# Design review: a minibinder against ThiS

The target is the thiamine biosynthesis protein ThiS from the Bacteroidota/Chlorobiota group.

Target sequence: MTMQITLNNRTELIDFEVLSLNQLIAYKNFTFKFLVTKVNHQLVKKDERDQVLVKDGDHVEVLHLISGG

Starting binder: DVYMKLVRLAQNLFRLLEAGRMSPQQALNEKALFLRQVRQLYRTEGKEKLSPDQRAMSDEIISQIKDMADEYARAHQ

Here is the predicted structure of the unmutated complex.
């Protein structure tokens, strides 16, 4: 059972039909602590990421804010 | 420009928190300085120059860095 999503402008096949946003972040092993996230072009606050679900066809952005220096 | 300046201010505070060398009071002082710098940035550059999307992202960035500073202070007491 899989879902296909757009994640950071790339097509991804995920071995689950649905995940919370935090579960997806863990699945992709995003280890960055300072993140801004969107699902279907809407900002998802850090404290909402356990409740917002990602499913087949969704558009997800995970943007990390790290210093370049 | 306003958005990127805000991001840089937040990154600077994050860097200090990540380094782990501050006392709890120093971290709370840095949080207060950050918030003052954001207010000054908005006053001098104009908050209205942020798009609706940038405003939402800015508010979230500010919220996250405040929480990180508070969590740091609690963990290092």
């Amino acid at each position: 059972m899989t879902m296909q999503i757009t994640l950071n402008n790339r097509t991804e096949l995920i071995d689950f039909e649905v995940l919370s946003l935090n579960q997806l972040i863990a699945y992709k092993n995003f280890t960055f602590k300072f993140l801004v996230t969107k699902v279907n072009h809407q900002l998802v606050k850090k404290d909402e990421r356990d409740q917002v679900l990602v499913k087949d066809g969704d558009h997800v952005e995970v943007l990390h804010l790290i210093s370049g220096g | 420009d306003v958005y990127m300046k805000l991001v840089r201010l937040a990154q600077n505070l994050f860097r200090l928190l990540e380094a782990g060398r501050m006392s709890p009071q120093q971290a709370l002082n840095e949080k207060a300085l950050f918030l003052r710098q954001v207010r000054q940035l908005y006053r001098t550059e104009g908050k209205e120059k942020l798009s609706p999307d940038q405003r939402a992202m800015s508010d979230e960035i500010i919220s996250q860095i405040k929480d990180m500073a508070d969590e740091y202070a609690r963990a290092h007491q």

All structures and binding outcomes described here come from computational prediction, and none was measured.

## The aromatic contact and the helix 3 face

The first design, p.Phe14Met, ranked far worse than the starting binder. In the parent, Phe14 on helix 1 lay against the target's Lys33 and Phe34, whereas the mutant could not be placed reliably on the target. Methionine is hydrophobic but flexible, and it probably could not replace a flat, rigid ring beside these loop residues.

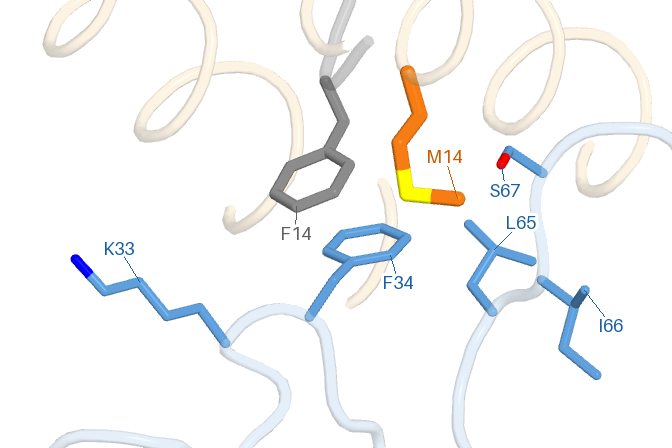
Close-up of p.Phe14Met with target Lys33, Phe34 and Leu65 to Ser67, showing the old side chain in gray, the new one in orange and the target's residues in blue. Here and below, any dashes link polar atoms that lie close in one sampled model; only those that persist from model to model count as bonds in the text.

With p.Asp53Glu/p.Glu60Lys/p.Gln64Leu, predicted affinity fell sharply. These helix 3 positions had all met the target: Asp53 formed a salt bridge with Lys38, Glu60 hydrogen-bonded to the backbone of Lys46, and Gln64 to the backbone of Leu35. No dependable binding mode remained. Leucine has no side-chain hydrogen bonds to offer, and lysine brought positive charge to a lysine-rich surface, but the effects could not be separated.

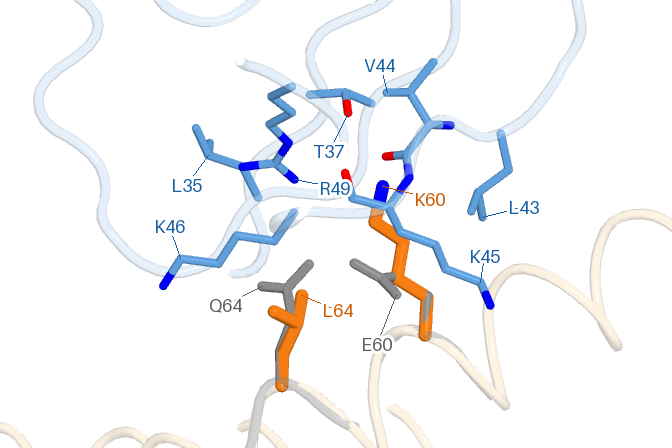
The p.Gln64Leu and p.Glu60Lys mutations laid onto the parent's pose, near target Leu35, Leu43, Lys45 and Lys46.

The p.Phe14Asp design was predicted to bind worse. The ring's contacts with target Lys33 and Phe34 gave way to an uncertain placement. A short, charged side chain presumably covers Phe34 poorly, though the contacts did not explain why the drop was milder than with methionine.

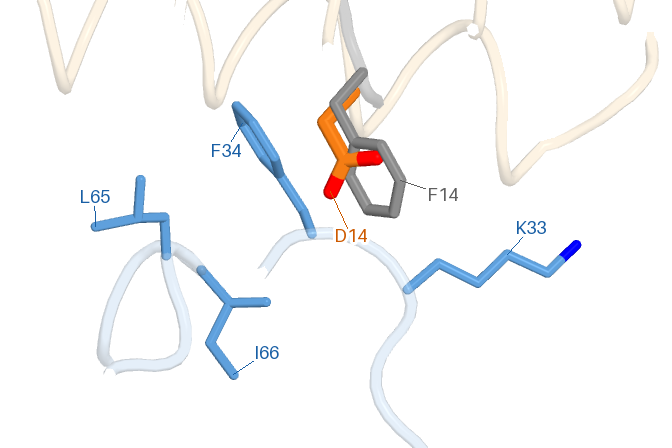
Close-up of p.Phe14Asp with target Lys33, Phe34, Leu65 and Ile66.

## Helix 2 and the edge near target Leu43

The p.Leu33Gln/p.Ala56Leu design ranked better and became the parent. Binder position 33, on helix 2, had no persistent target contact with either side chain, and position 56, on helix 3, only grazed target Leu43 both before and after. Leucine may offer a little more hydrophobic surface at that edge, but the contacts did not account for the gain, and neither mutation was tested alone.

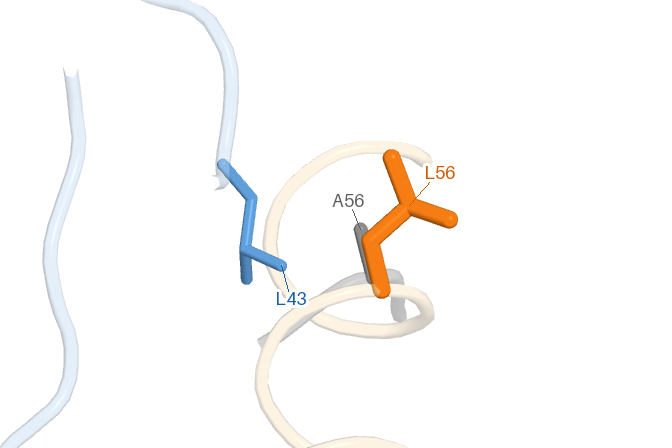
Close-up of p.Ala56Leu beside target Leu43.

## Around target Phe34 and Leu35

Computed binding went down steeply for p.Phe14Leu/p.Gln64Thr/p.Glu71Lys. In this parent, Phe14 touched the target's Phe34 and Ile66, Gln64 lay against Phe34 and Lys46 while bonding to the Leu35 backbone, and Glu71 brushed Lys33. The variant had no settled position. Losing the ring was a plausible cause, but threonine may also have been too short to reach the backbone, and the new lysine could have repelled Lys33.

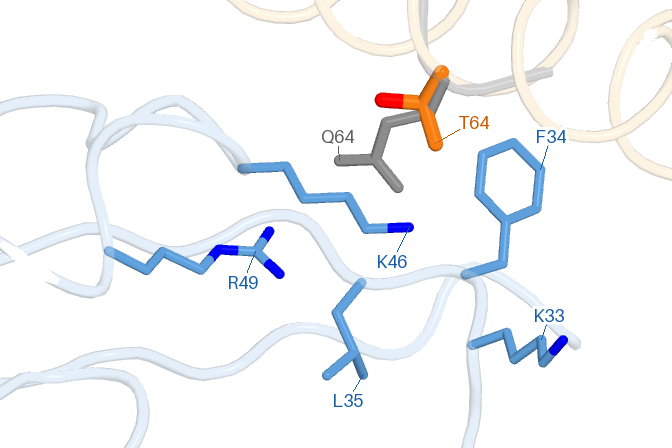
The p.Gln64Thr mutation laid onto the parent's pose, with target Lys33, Phe34, Leu35, Lys46 and Arg49.

The model found p.Arg15Thr/p.Gln64Val much less likely to bind and gave it no trustworthy orientation. The binder's Arg15 had only skimmed target Ser67 and Gly68, so the loss of Gln64 and its bond to target Leu35 seemed the likelier cause. Both new residues are also β-branched, a shape that helices tend to disfavor.

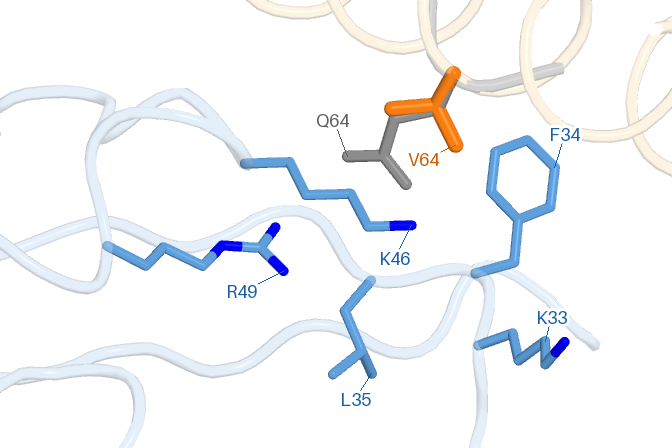
The p.Gln64Val mutation laid onto the parent's pose, with target Phe34, Leu35 and Lys46 among the residues drawn.

## The outer surface and the rim near target Ser67

Predicted affinity rose with p.Thr44Gln/p.Arg55Lys/p.Ser63Asp, and all three mutations were carried forward. Neither position 44 on helix 2 nor positions 55 and 63 on helix 3 held a lasting contact with the target, before or after. Glutamine suits a helix better than threonine, and added negative charge might complement the target's lysines from a distance, but these were only guesses at an effect the contacts left unexplained.

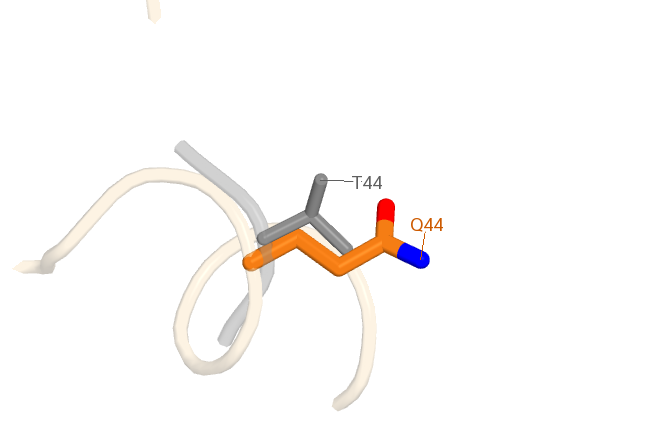
Close-up of p.Thr44Gln, with no target residue near enough to be drawn.

The single mutation p.Arg15Ser was predicted to bind better, and this design became the parent. Serine, like arginine, made only glancing contact with target Ser67. The new interactions appeared on helix 3, where the binder's Met68 now rested against target Lys33 and its Glu71 formed a salt bridge with the same lysine. Removing a long, positive side chain from the rim may have let the binder settle differently.

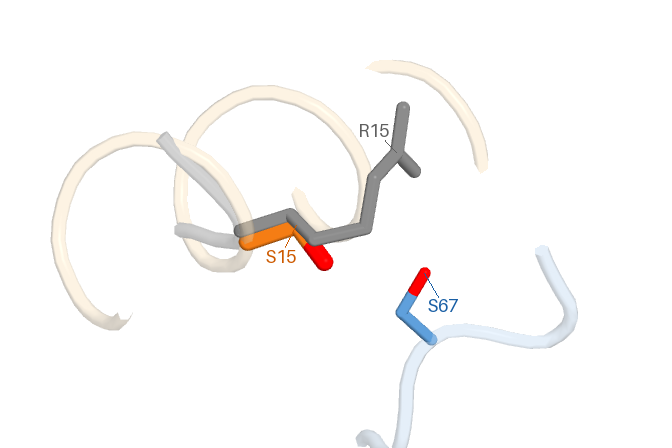
Close-up of p.Arg15Ser beside target Ser67.

## Helix 1 opposite target Phe34

The p.Ala10His design ranked far below the parent. The methyl group of the binder's Ala10 had sat directly against target Phe34, and with histidine there the model could not settle on a complex. The space probably had no room for a larger, more polar ring.

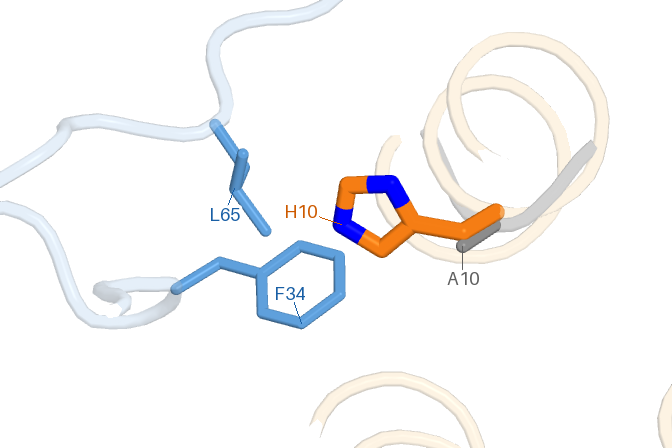
The p.Ala10His mutation laid onto the parent's pose, with target Phe34 and Leu65.

For p.Ala10Met/p.Gln11Thr/p.Glu71Trp, computed binding dropped heavily. Besides the Ala10 contact with target Phe34, the parent had a hydrogen bond from Gln11 to the target's Ile66 backbone and the Glu71 salt bridge to Lys33. The variant's placement was unreliable. Crowding by methionine would fit the histidine result, but shortening Gln11 or removing the Glu71 charge could also have contributed.

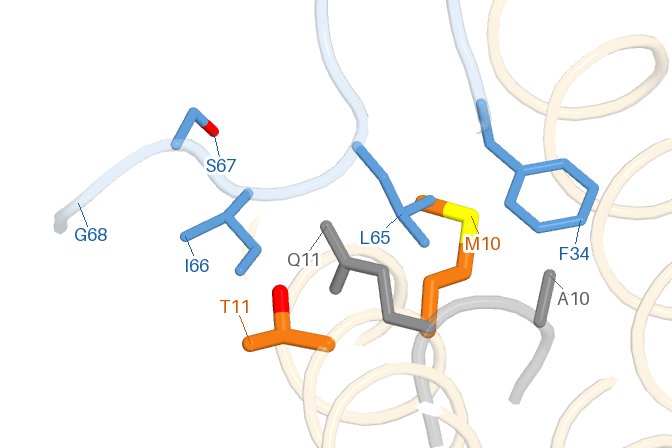
Close-up of p.Gln11Thr and p.Ala10Met with target Phe34 and Leu65 to Gly68.

## Target Lys38 and the neighboring hydrophobic patch

The p.Glu18Gln/p.Asp53Ser/p.Glu60Lys design was predicted to bind far worse. Glu18 had been marginal, just reaching target Phe32, while Asp53 had paired with target Lys38 and Glu60 had lain along Leu43 and Lys45, bonded to the Lys46 backbone. No clear arrangement replaced these. Every mutation made the binder more positive, which probably suited this basic surface poorly.

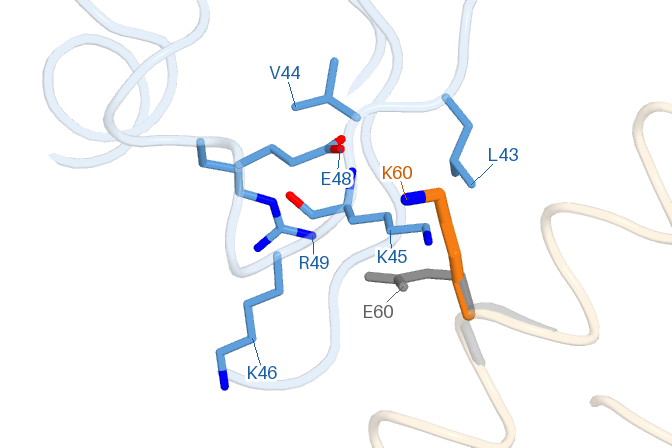
The p.Glu60Lys mutation laid onto the parent's pose, with target Leu43 to Lys46, Glu48 and Arg49.

Predicted affinity also fell a long way with p.Val7Ala/p.Asp53Ser, and the binder's position became uncertain. Its Val7 had made only a faint contact with target Leu65, whereas serine at 53 could not keep the salt bridge to target Lys38. That pointed to Asp53, although trimming Val7 might have affected the binder's own packing.

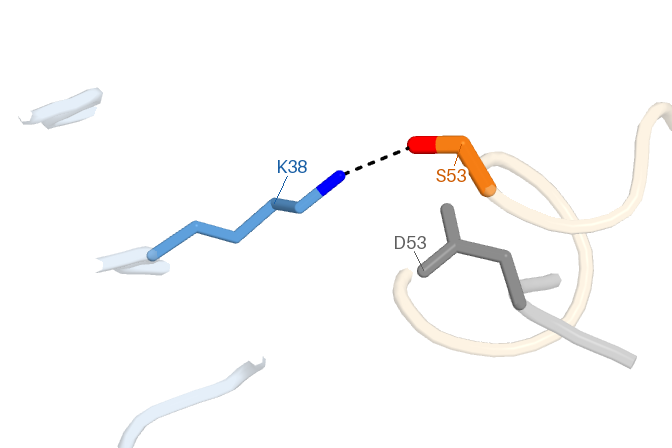
Close-up of p.Asp53Ser with target Lys38.

The p.Asp53Glu/p.Glu60Ile/p.Ile61Val design was much less likely to bind, by the model. The binder's Ile61 had filled a hydrophobic patch formed by target Phe34, Val36 and Leu65, and the variant yielded no credible complex. Valine may have left a gap there, while isoleucine at 60 had no carboxylate to bond with the Lys46 backbone. Glutamate kept the charge at 53, and whether its extra length mattered was unknown.

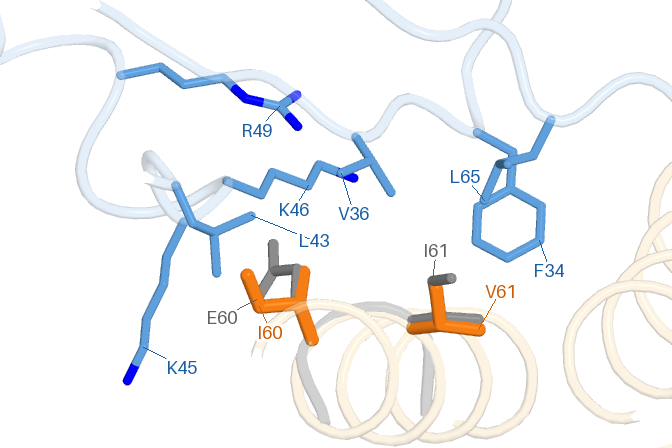
The p.Glu60Ile and p.Ile61Val mutations laid onto the parent's pose, with target Phe34, Val36, Leu43, Lys45, Lys46 and Leu65.

Combining p.Leu56Glu/p.Ile61Met gave a far worse ranking. Leu56 had been at the fringe of target Leu43 and Ile61 at the center of the hydrophobic patch, and the mutant could not be docked with any certainty. Unbranched methionine may have matched the patch less well than isoleucine, though a charge beside Leu43 could have been costly too.

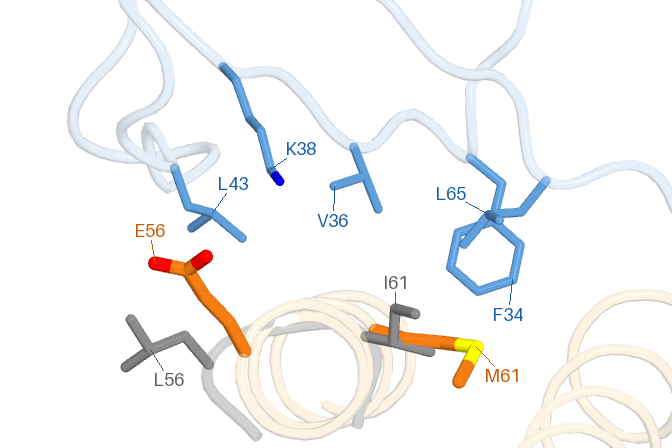
Close-up of p.Ile61Met and p.Leu56Glu with target Phe34, Val36, Lys38, Leu43 and Leu65.

## The backbone hydrogen bonds

With p.Gln11Glu, computed binding went down sharply. Glutamate still touched target Ile66, but the hydrogen bond to its backbone and the contact with Ser67 were gone. Elsewhere, the binder's Phe14 lost contact with target Phe32, Met57 with Lys38, and Ile61 with Val36. The two side chains are nearly the same shape, but only glutamine can ordinarily donate a hydrogen bond, so its amide probably helped hold the wider interface in register.

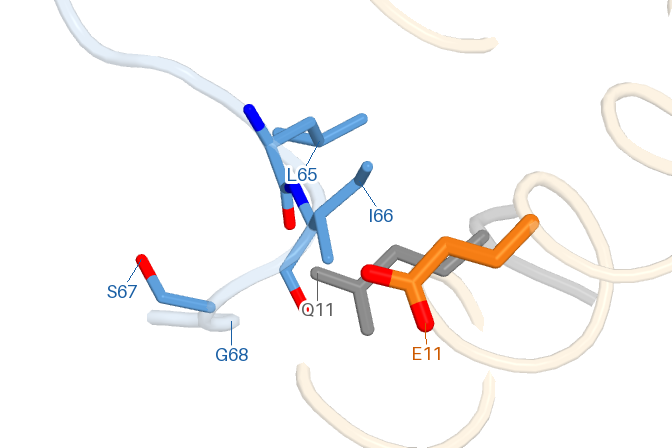
Close-up of p.Gln11Glu with target Leu65, Ile66, Ser67 and Gly68.

The p.Ile61Val/p.Gln64Tyr/p.Glu71Ser design ranked far worse and had no well-defined binding mode. In the parent these residues supplied hydrophobic packing, the bond to the target's Leu35 backbone and the salt bridge to its Lys33, respectively. Tyrosine, like the other replacements for Gln64, lacks the amide that probably suits this site, but the accompanying mutations prevented a firm attribution.

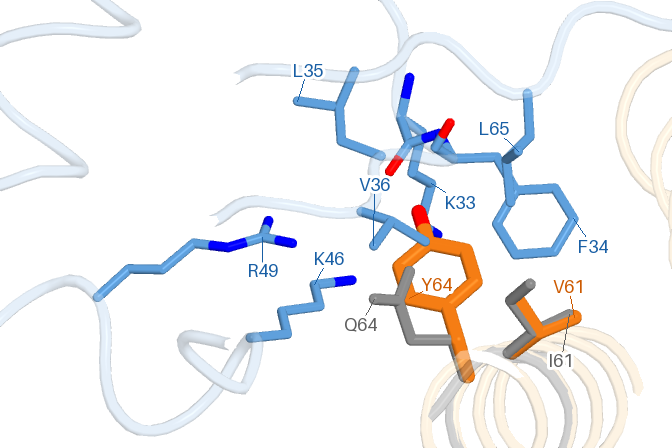
The p.Gln64Tyr and p.Ile61Val mutations laid onto the parent's pose, with target Phe34, Leu35, Val36, Lys46 and Leu65.

On its own, p.Glu60Tyr caused a large fall in predicted affinity. Glu60 had run alongside target Leu43 and Lys45 to reach the Lys46 backbone, and the tyrosine variant was not placed convincingly. This isolated a position previously changed only in combinations. Tyrosine, lysine and isoleucine all lack the carboxylate, which can likely both accept the backbone hydrogen bond and complement the nearby positive charges.

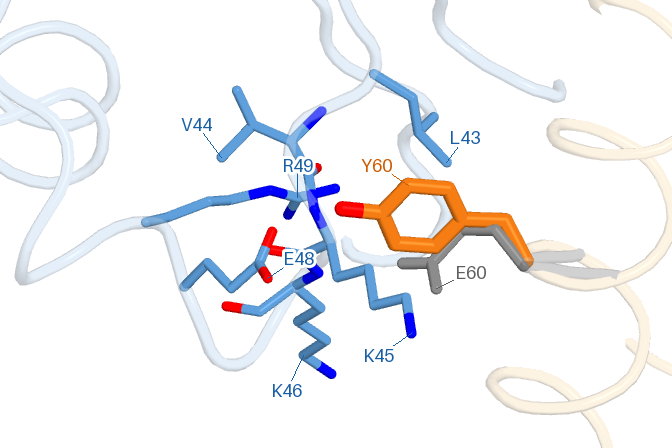
The p.Glu60Tyr mutation laid onto the parent's pose, with target Leu43 to Lys46, Glu48 and Arg49.

## The target loop from Phe32 to Phe34

The p.Phe14Tyr/p.Leu56Ala design ranked about level with the parent, which was retained. Tyrosine kept the ring's contacts with target Phe32 and Phe34 but not Lys33, and the binder's Glu71 lost its salt bridge to that lysine. Alanine at 56 grazed target Leu43 as leucine had. Unless the two effects offset each other, position 14 accepted another aromatic ring and position 56 needed little bulk.

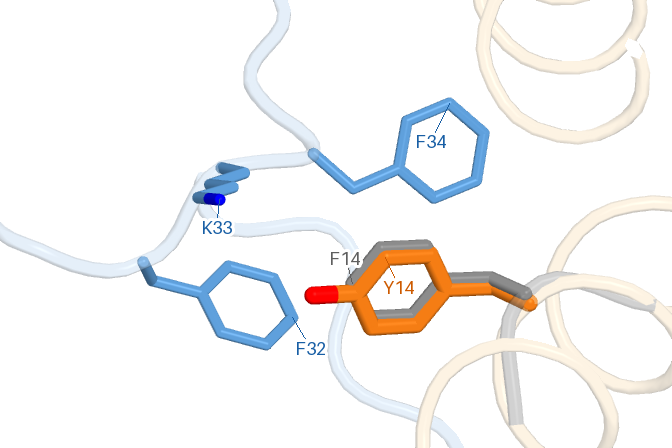
Close-up of p.Phe14Tyr with target Phe32, Lys33 and Phe34.

The p.Gln11Val/p.Phe14Ile/p.Gln64Met design was predicted to bind much worse, with no reliable placement. It removed the amides that had bonded to the target backbone at Ile66 and Leu35, along with the ring that had lain against Phe32 to Phe34. No single mutation could be blamed, but aliphatic side chains apparently did not substitute for these more specific interactions.

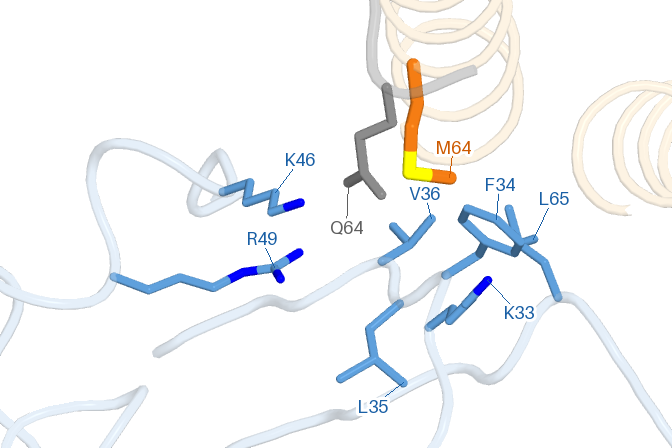
Close-up of p.Gln64Met with target Phe34, Leu35, Val36 and Lys46 among the residues drawn.

## What the target wants from a binder

The best design carried p.Arg15Ser/p.Leu33Gln/p.Thr44Gln/p.Arg55Lys/p.Ala56Leu/p.Ser63Asp. It ranked far better than the starting binder, and its interface was predicted with confidence.

Best design sequence: DVYMKLVRLAQNLFSLLEAGRMSPQQALNEKAQFLRQVRQLYRQEGKEKLSPDQKLMSDEIIDQIKDMADEYARAHQ

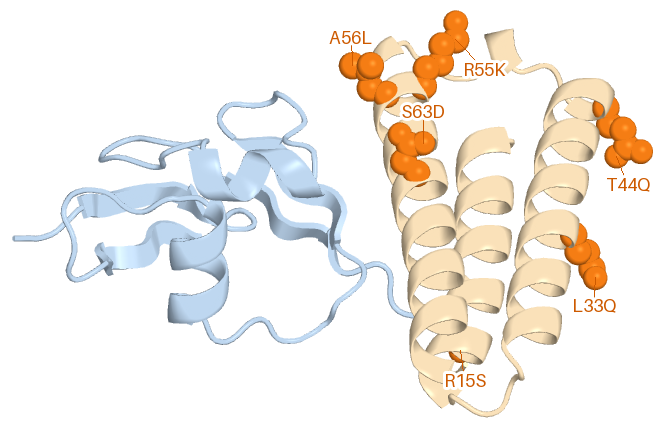
The whole final complex, with the target in pale blue, the binder in pale orange and the side chains that differ from the start as orange spheres.

The predictions favor a close hydrophobic fit around target Phe34, which was met by the binder's Ala10, Phe14, Ile61, Gln64, Ile65 and Met68. Position 10 appears to need a small side chain, and position 14 an aromatic one, either phenylalanine or probably tyrosine. Isoleucine is the best-supported choice at 61, although its replacements were tested only in combination. The binder's Met57, on target Val36 and Lys38, was never varied, nor were Ile65 and Met68.

Around that core, the predictions favor side chains that hydrogen-bond to the target backbone: Gln11 to Ile66, Glu60 to Lys46 and Gln64 to Leu35. Single mutations supported the first two, while the case for Gln64 rested on combined ones. Acidic binder residues suit the target's lysines, with Asp53 facing Lys38 and Glu71 facing Lys33, though the latter bridge was lost in one design without an evident penalty.

The changes to avoid, by the model, are bulk at position 10, a nonaromatic residue at 14, loss of the amide at 11 or 64, and loss of the acid at 60 or probably 53. Every predicted gain came from the rim or from positions away from the target, including the small serine at 15, so the results favor keeping the central contacts and varying their surroundings.